# Reading a nanobody interface on ADP-ribosylation factor-like protein 2

The target is ADP-ribosylation factor-like protein 2, a small GTPase: MGLLTILKKMKQKEREVRLLMLGLDNAGKTTILKKFNGEDINTISPTLGFNIKTLEHRGFKLNMWDVGGQKSLRSYWRNYFESTDGLIWVVDSADRARLQDCAQELSGLLLEERLAGATLLVFANKQDLPGALSKDAIKEAMELDNIKTHHWCIQGCSAVTGENLLTGIDWLLDDISSRIFTAD

The starting binder is a 124-residue nanobody (VHH): DVQLVESGGGLVHPGGSLRLSCAASGRTFSISAMGWFRQAPGKDREFVAAIYRIIGSTYYADSVQGRFTISRDNDKNSVYLQMNSLKPEDTAVYYCAALSRRSTSFTPEDMEYWGRGTQVTVSS

Residues are numbered sequentially along each chain, not by an antibody scheme. All structures and binding outcomes here are computed; none was measured in a laboratory.

The site centers on a target helix bearing Asp170, Trp171 and Asp174, flanked by the Trp152 to Gln155 strand on one side and Arg58 on the other. The nanobody's CDR2 loop lies against the helix, while CDR3 reaches Trp171 and the strand. Each step is compared with the baseline, the best design up to that point.

## 1. Arg102 to Trp

Changing Arg102 to Trp in CDR3 is predicted to be deleterious. The arginine only grazes target Cys153, and with tryptophan the complex cannot be placed with confidence. A rigid double ring may be hard to accommodate here, but so faint an original contact explains little. Arg102 stays.

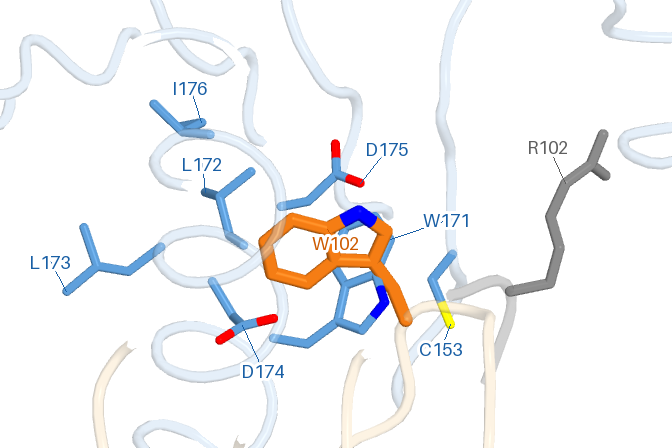
Arg102 to Trp overlaid on the baseline pose near target Cys153 and Trp171 to Ile176, with the old side chain gray, the new one orange and target residues blue. Throughout, dashed lines are the polar contacts of just the one model drawn; a bond that most other predictions lack is treated as absent in the text.

## 2. Ser100 to Gly and Ser103 to Tyr

Two CDR3 substitutions, Ser100 to Gly and Ser103 to Tyr, together outperform the baseline in silico. Ser100 has no stable contact, and glycine merely brushes target Trp171. Ser103 only skims target Cys153 and Trp171, whereas tyrosine rests against Lys135 and Ile154 and hydrogen-bonds to Asp136 and Lys139. A ring with a polar tip suits this mix of hydrocarbon and charge.

Binder Tyr52, Tyr59 and Arg102 also gain hydrogen bonds to the target backbone, at Thr167, Leu166 and Trp152 respectively. Tyrosine makes the more visible change, but the credit belongs to the pair, and both enter the baseline.

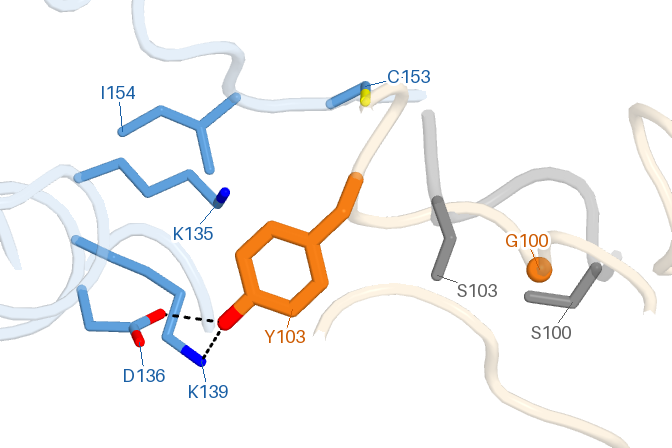
Ser103 to Tyr and Ser100 to Gly, with target Lys135, Asp136, Lys139, Cys153 and Ile154.

## 3. Tyr52 to Gly

In CDR2, Tyr52 to Gly is far inferior by the score. The tyrosine lies across target Asp170, Trp171 and Asp174 and hydrogen-bonds to the backbone of Thr167. Glycine yields no reliable pose, probably because removing the ring leaves a gap at the center of the interface. The baseline is unchanged.

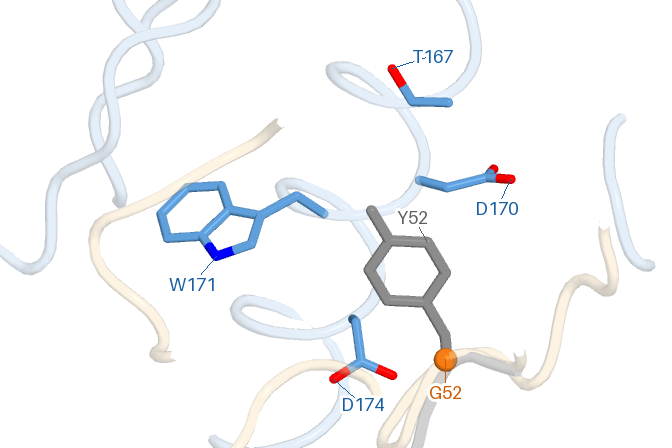
Tyr52 to Gly overlaid on the baseline pose, with target Thr167, Asp170, Trp171 and Asp174.

## 4. Ser57 to Gly

Ser57 to Gly, also in CDR2, underperforms by a wide margin in silico. The serine sits against target Arg58 and hydrogen-bonds to both it and Asp170. With glycine, the binder's position is uncertain. A small hydroxyl can bridge opposite charges by both donating and accepting hydrogen bonds, and losing that bridge is a plausible cause. Serine is retained.

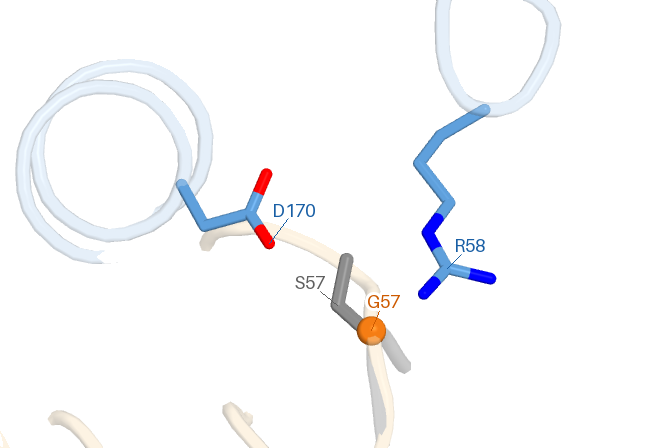
Ser57 to Gly overlaid on the baseline pose, with target Arg58 and Asp170.

## 5. Tyr52 to Phe

Replacing Tyr52 with Phe is predicted to be beneficial. The ring still covers target Asp170, Trp171 and Asp174, while the hydrogen bond to Thr167 goes with the hydroxyl. Beside step 3, this suggests that the ring is the useful part. Burying a hydroxyl means stripping away its water, a cost this bond may not repay. Phe52 joins the baseline.

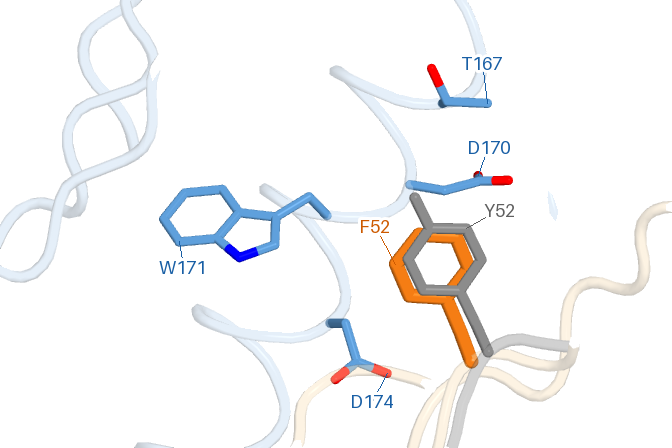
Tyr52 to Phe, with target Thr167, Asp170, Trp171 and Asp174.

## 6. Ile55 to Ser

The CDR2 substitution Ile55 to Ser is predicted to be strongly deleterious. Isoleucine nestles against target Asp170, Leu173 and Asp174, and its backbone hydrogen-bonds to Asp174. Serine only grazes Arg58, Phe60, Asp170 and Asp174, and binder Ile54 loses its packing on target Ser178.

Binder Arg101 gains a backbone hydrogen bond to target Trp171 and a salt bridge with Asp174, but these do not compensate. The patch seems to need hydrophobic bulk despite its acidic neighbors, so Ile55 remains.

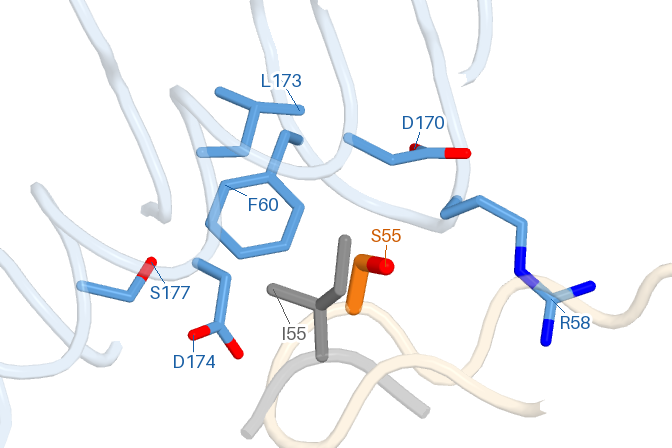
Ile55 to Ser, with target Arg58, Phe60, Asp170, Leu173, Asp174 and Ser177.

## 7. Phe52 to Trp

With Phe52 changed to Trp, the design is markedly inferior by the score. Tryptophan meets the same target residues, Asp170, Trp171 and Asp174, but binder Thr104 loses its packing against target Cys153. The larger ring may nudge CDR3 off the strand, although the contacts only partly explain so large a drop. Phenylalanine is kept.

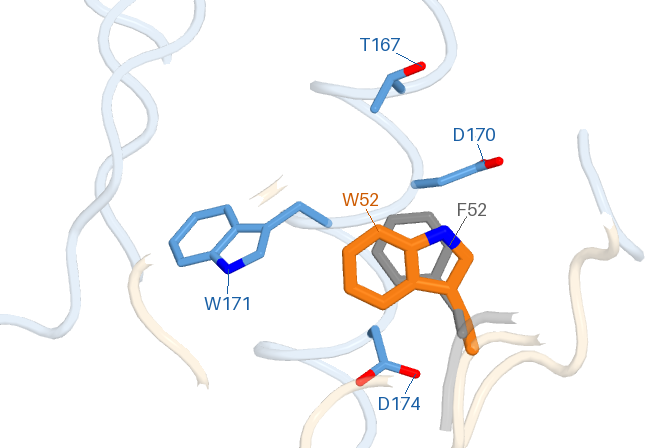
Phe52 to Trp, with target Thr167, Asp170, Trp171 and Asp174.

## 8. Gly56 to Gln

Gly56 to Gln in CDR2 is predicted to be neutral. Neither residue makes a lasting contact with the target, so the added side chain apparently neither helps nor obstructs. The baseline keeps glycine.

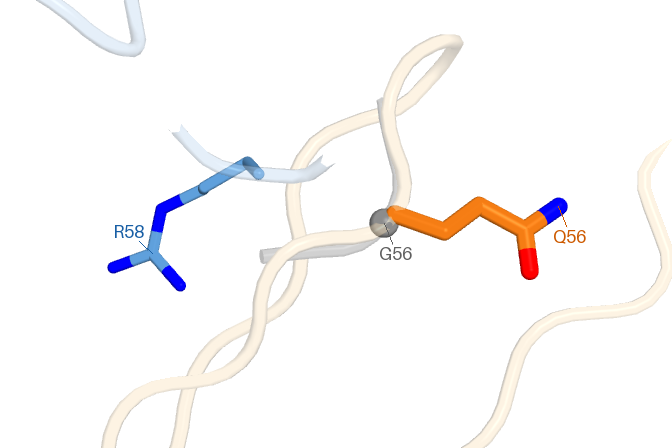
Gly56 to Gln, with target Arg58.

## 9. Ser105 to Met

In CDR3, Ser105 to Met underperforms badly in silico. Serine hydrogen-bonds to target Lys135 and Gln155, while the methionine variant has no dependable placement. Methionine is longer and lacks a hydroxyl, so it probably both crowds this polar spot and leaves those partners unsatisfied. Ser105 stays.

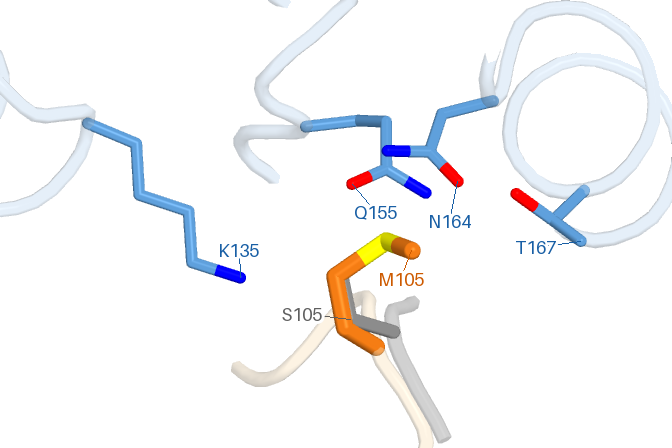
Ser105 to Met overlaid on the baseline pose, with target Lys135, Gln155, Asn164 and Thr167.

## 10. Ile55 to Ser and Tyr103 to Val

Combining Ile55 to Ser in CDR2 with Tyr103 to Val in CDR3 is far inferior by the score. The pair removes isoleucine's fit against the central helix and tyrosine's reach to target Lys135, Asp136, Lys139 and Ile154, and no trustworthy pose emerges. Ser55 alone is already costly in step 6, so valine's share cannot be judged. Neither substitution is kept.

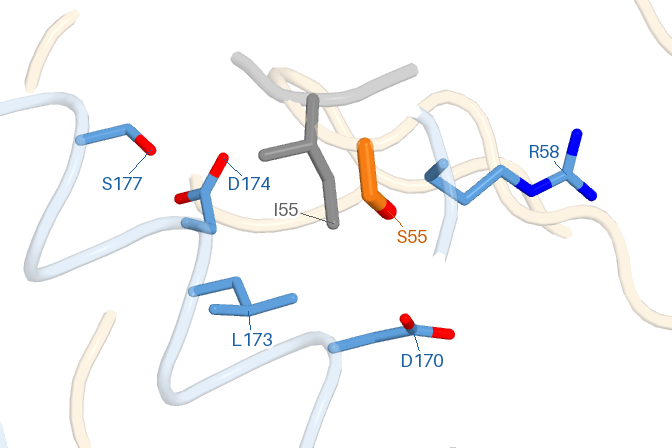
Ile55 to Ser, with target Arg58, Asp170, Leu173, Asp174 and Ser177.

## 11. Arg53 to Gly

Changing Arg53 to Gly in CDR2 is predicted to be highly deleterious. The arginine only brushes target Asp174, yet without it the complex cannot be modelled confidently. That contact does not account for the result. Arginine may help shape the loop or offset the helix's negative charge, and it stays in the baseline.

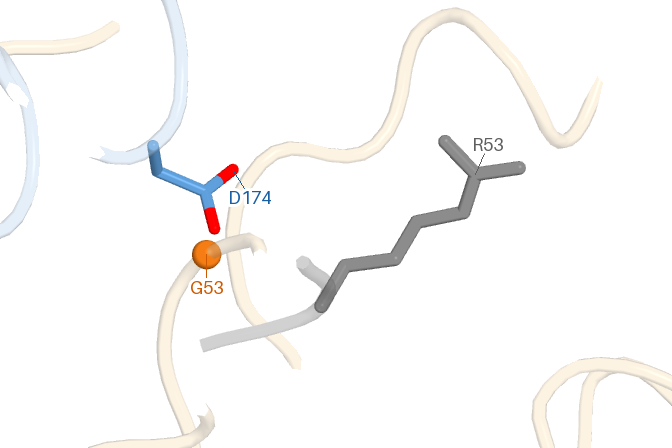
Arg53 to Gly overlaid on the baseline pose, with target Asp174.

## 12. Tyr103 to Pro

Tyr103 to Pro underperforms the baseline in silico. Tyrosine leans on target Lys135, Lys139 and Ile154 and hydrogen-bonds to Asp136 and Lys139, whereas proline just skims Cys153 and Ile154. Binder Arg102 also loses its hydrogen bond to the backbone of target Trp152. Proline's short reach and constrained backbone could both contribute. Tyrosine is retained.

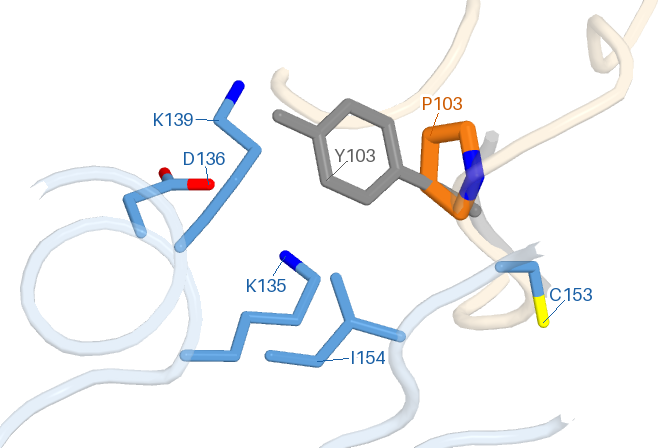
Tyr103 to Pro, with target Lys135, Asp136, Lys139, Cys153 and Ile154.

## 13. Phe52 to Asn

Putting Asn in place of Phe52 is predicted to be severely deleterious. The ring's packing on target Asp170, Trp171 and Asp174 gives way to an uncertain pose. An amide could in principle hydrogen-bond to the aspartates, but it probably cannot replace a broad nonpolar face. The baseline stands.

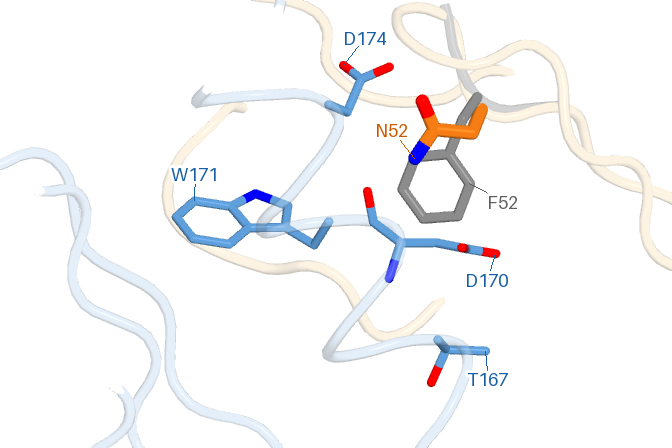
Phe52 to Asn overlaid on the baseline pose, with target Thr167, Asp170, Trp171 and Asp174.

## 14. Phe52 to Thr

Phe52 to Thr is much inferior by the score, and again the binder has no well-defined position. Threonine is short and branched, and likely covers too little of target Trp171 and the flanking aspartates. With glycine, asparagine and tryptophan also faring poorly, the position appears to favor a single aromatic ring. Phe52 remains.

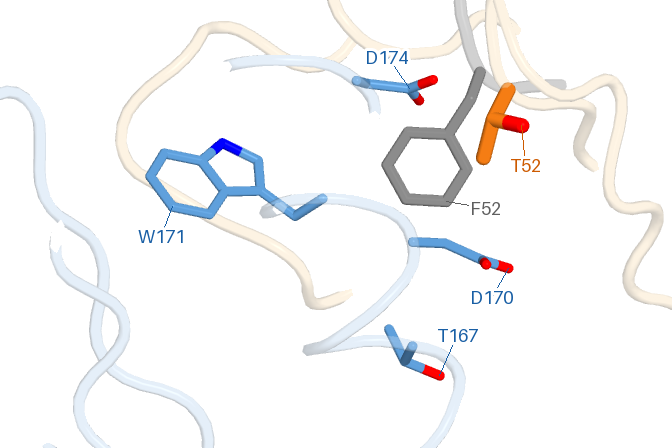
Phe52 to Thr, with target Thr167, Asp170, Trp171 and Asp174.

## 15. Thr104 to Val

In CDR3, Thr104 to Val outperforms the baseline by a wide margin in silico. Threonine packs against target Cys153 and Trp171 and hydrogen-bonds to Gln155. Valine gives up that bond and packs against all of these residues.

The two side chains have nearly the same shape, with a methyl replacing the hydroxyl, so the gain suggests a pocket that prefers nonpolar surface. As in step 5, a hydrogen bond proves dispensable beside Trp171. Val104 is carried forward.

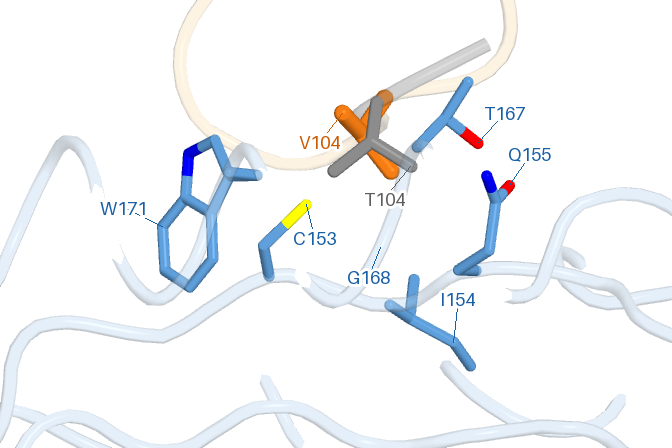
Thr104 to Val, with target Cys153, Ile154, Gln155, Thr167, Gly168 and Trp171.

## 16. Arg102 to Met

Arg102 to Met is predicted to be strongly deleterious. In this baseline, arginine lies against target Trp152 and hydrogen-bonds to its backbone, while its own backbone pairs with that of Ile154. Methionine only grazes target Asp145, Trp152, Cys153 and Ile154, and binder Ser105 loses its hydrogen bond to target Gln155. Arginine's long, polar-tipped side chain seems to hold CDR3 along the strand, so it stays.

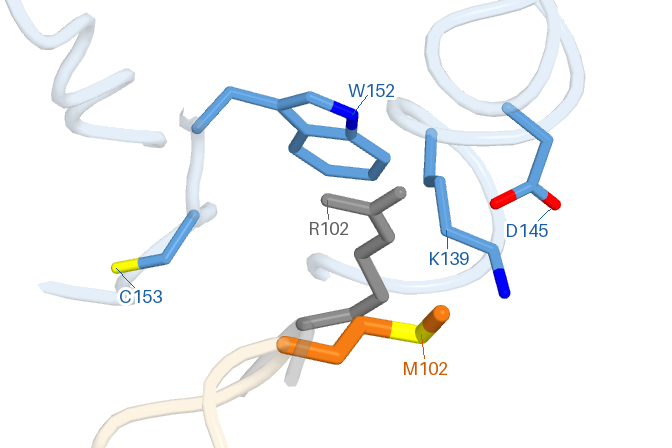
Arg102 to Met, with target Lys139, Asp145, Trp152 and Cys153.

## The resulting design

The best design is the one from step 15, carrying Tyr52 to Phe, Ser100 to Gly, Ser103 to Tyr and Thr104 to Val. It is far superior to the start by the score, and its interface is predicted with confidence.

Its sequence is: DVQLVESGGGLVHPGGSLRLSCAASGRTFSISAMGWFRQAPGKDREFVAAIFRIIGSTYYADSVQGRFTISRDNDKNSVYLQMNSLKPEDTAVYYCAALGRRYVSFTPEDMEYWGRGTQVTVSS

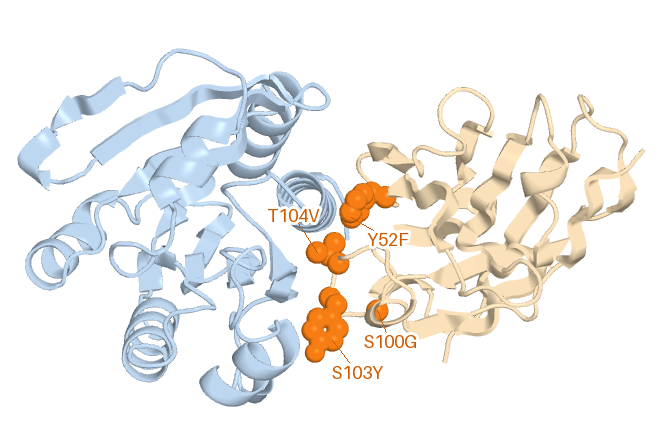
The whole final complex, with the target pale blue, the binder pale orange and the side chains that differ from the start as orange spheres.

## What this target wants from a binder

The predictions favor a nonpolar center against target Trp171, formed by phenylalanine at binder position 52 and valine at 104. Beside it, they favor hydrophobic bulk at 55, where isoleucine meets target Phe60 and Leu173. The backbones of binder Ile54 and Ile55 hydrogen-bond to target Asp174.

Around that center, they favor polar groups with specific partners. Binder Ser57 bridges target Arg58 and Asp170, Ser105 links Lys135 and Gln155, and Arg102 lies along the strand at Trp152 and Ile154. Tyr103, introduced with Gly100, reaches the charged helix at Lys135, Asp136 and Lys139. Binder Tyr59 also hydrogen-bonds to target Leu166 and Asp170, Phe106 rests on Thr167, and Asp110 forms a salt bridge with Lys135, though these three are not varied.

The predictions disfavor small side chains or tryptophan at 52, serine at 55, proline at 103, and glycine at 53 or 57. They also argue against trading the polar groups at 102 and 105 for hydrophobic bulk. Removing a hydroxyl is favored at 52 and 104, where the shape is preserved and the side chain lies against Trp171.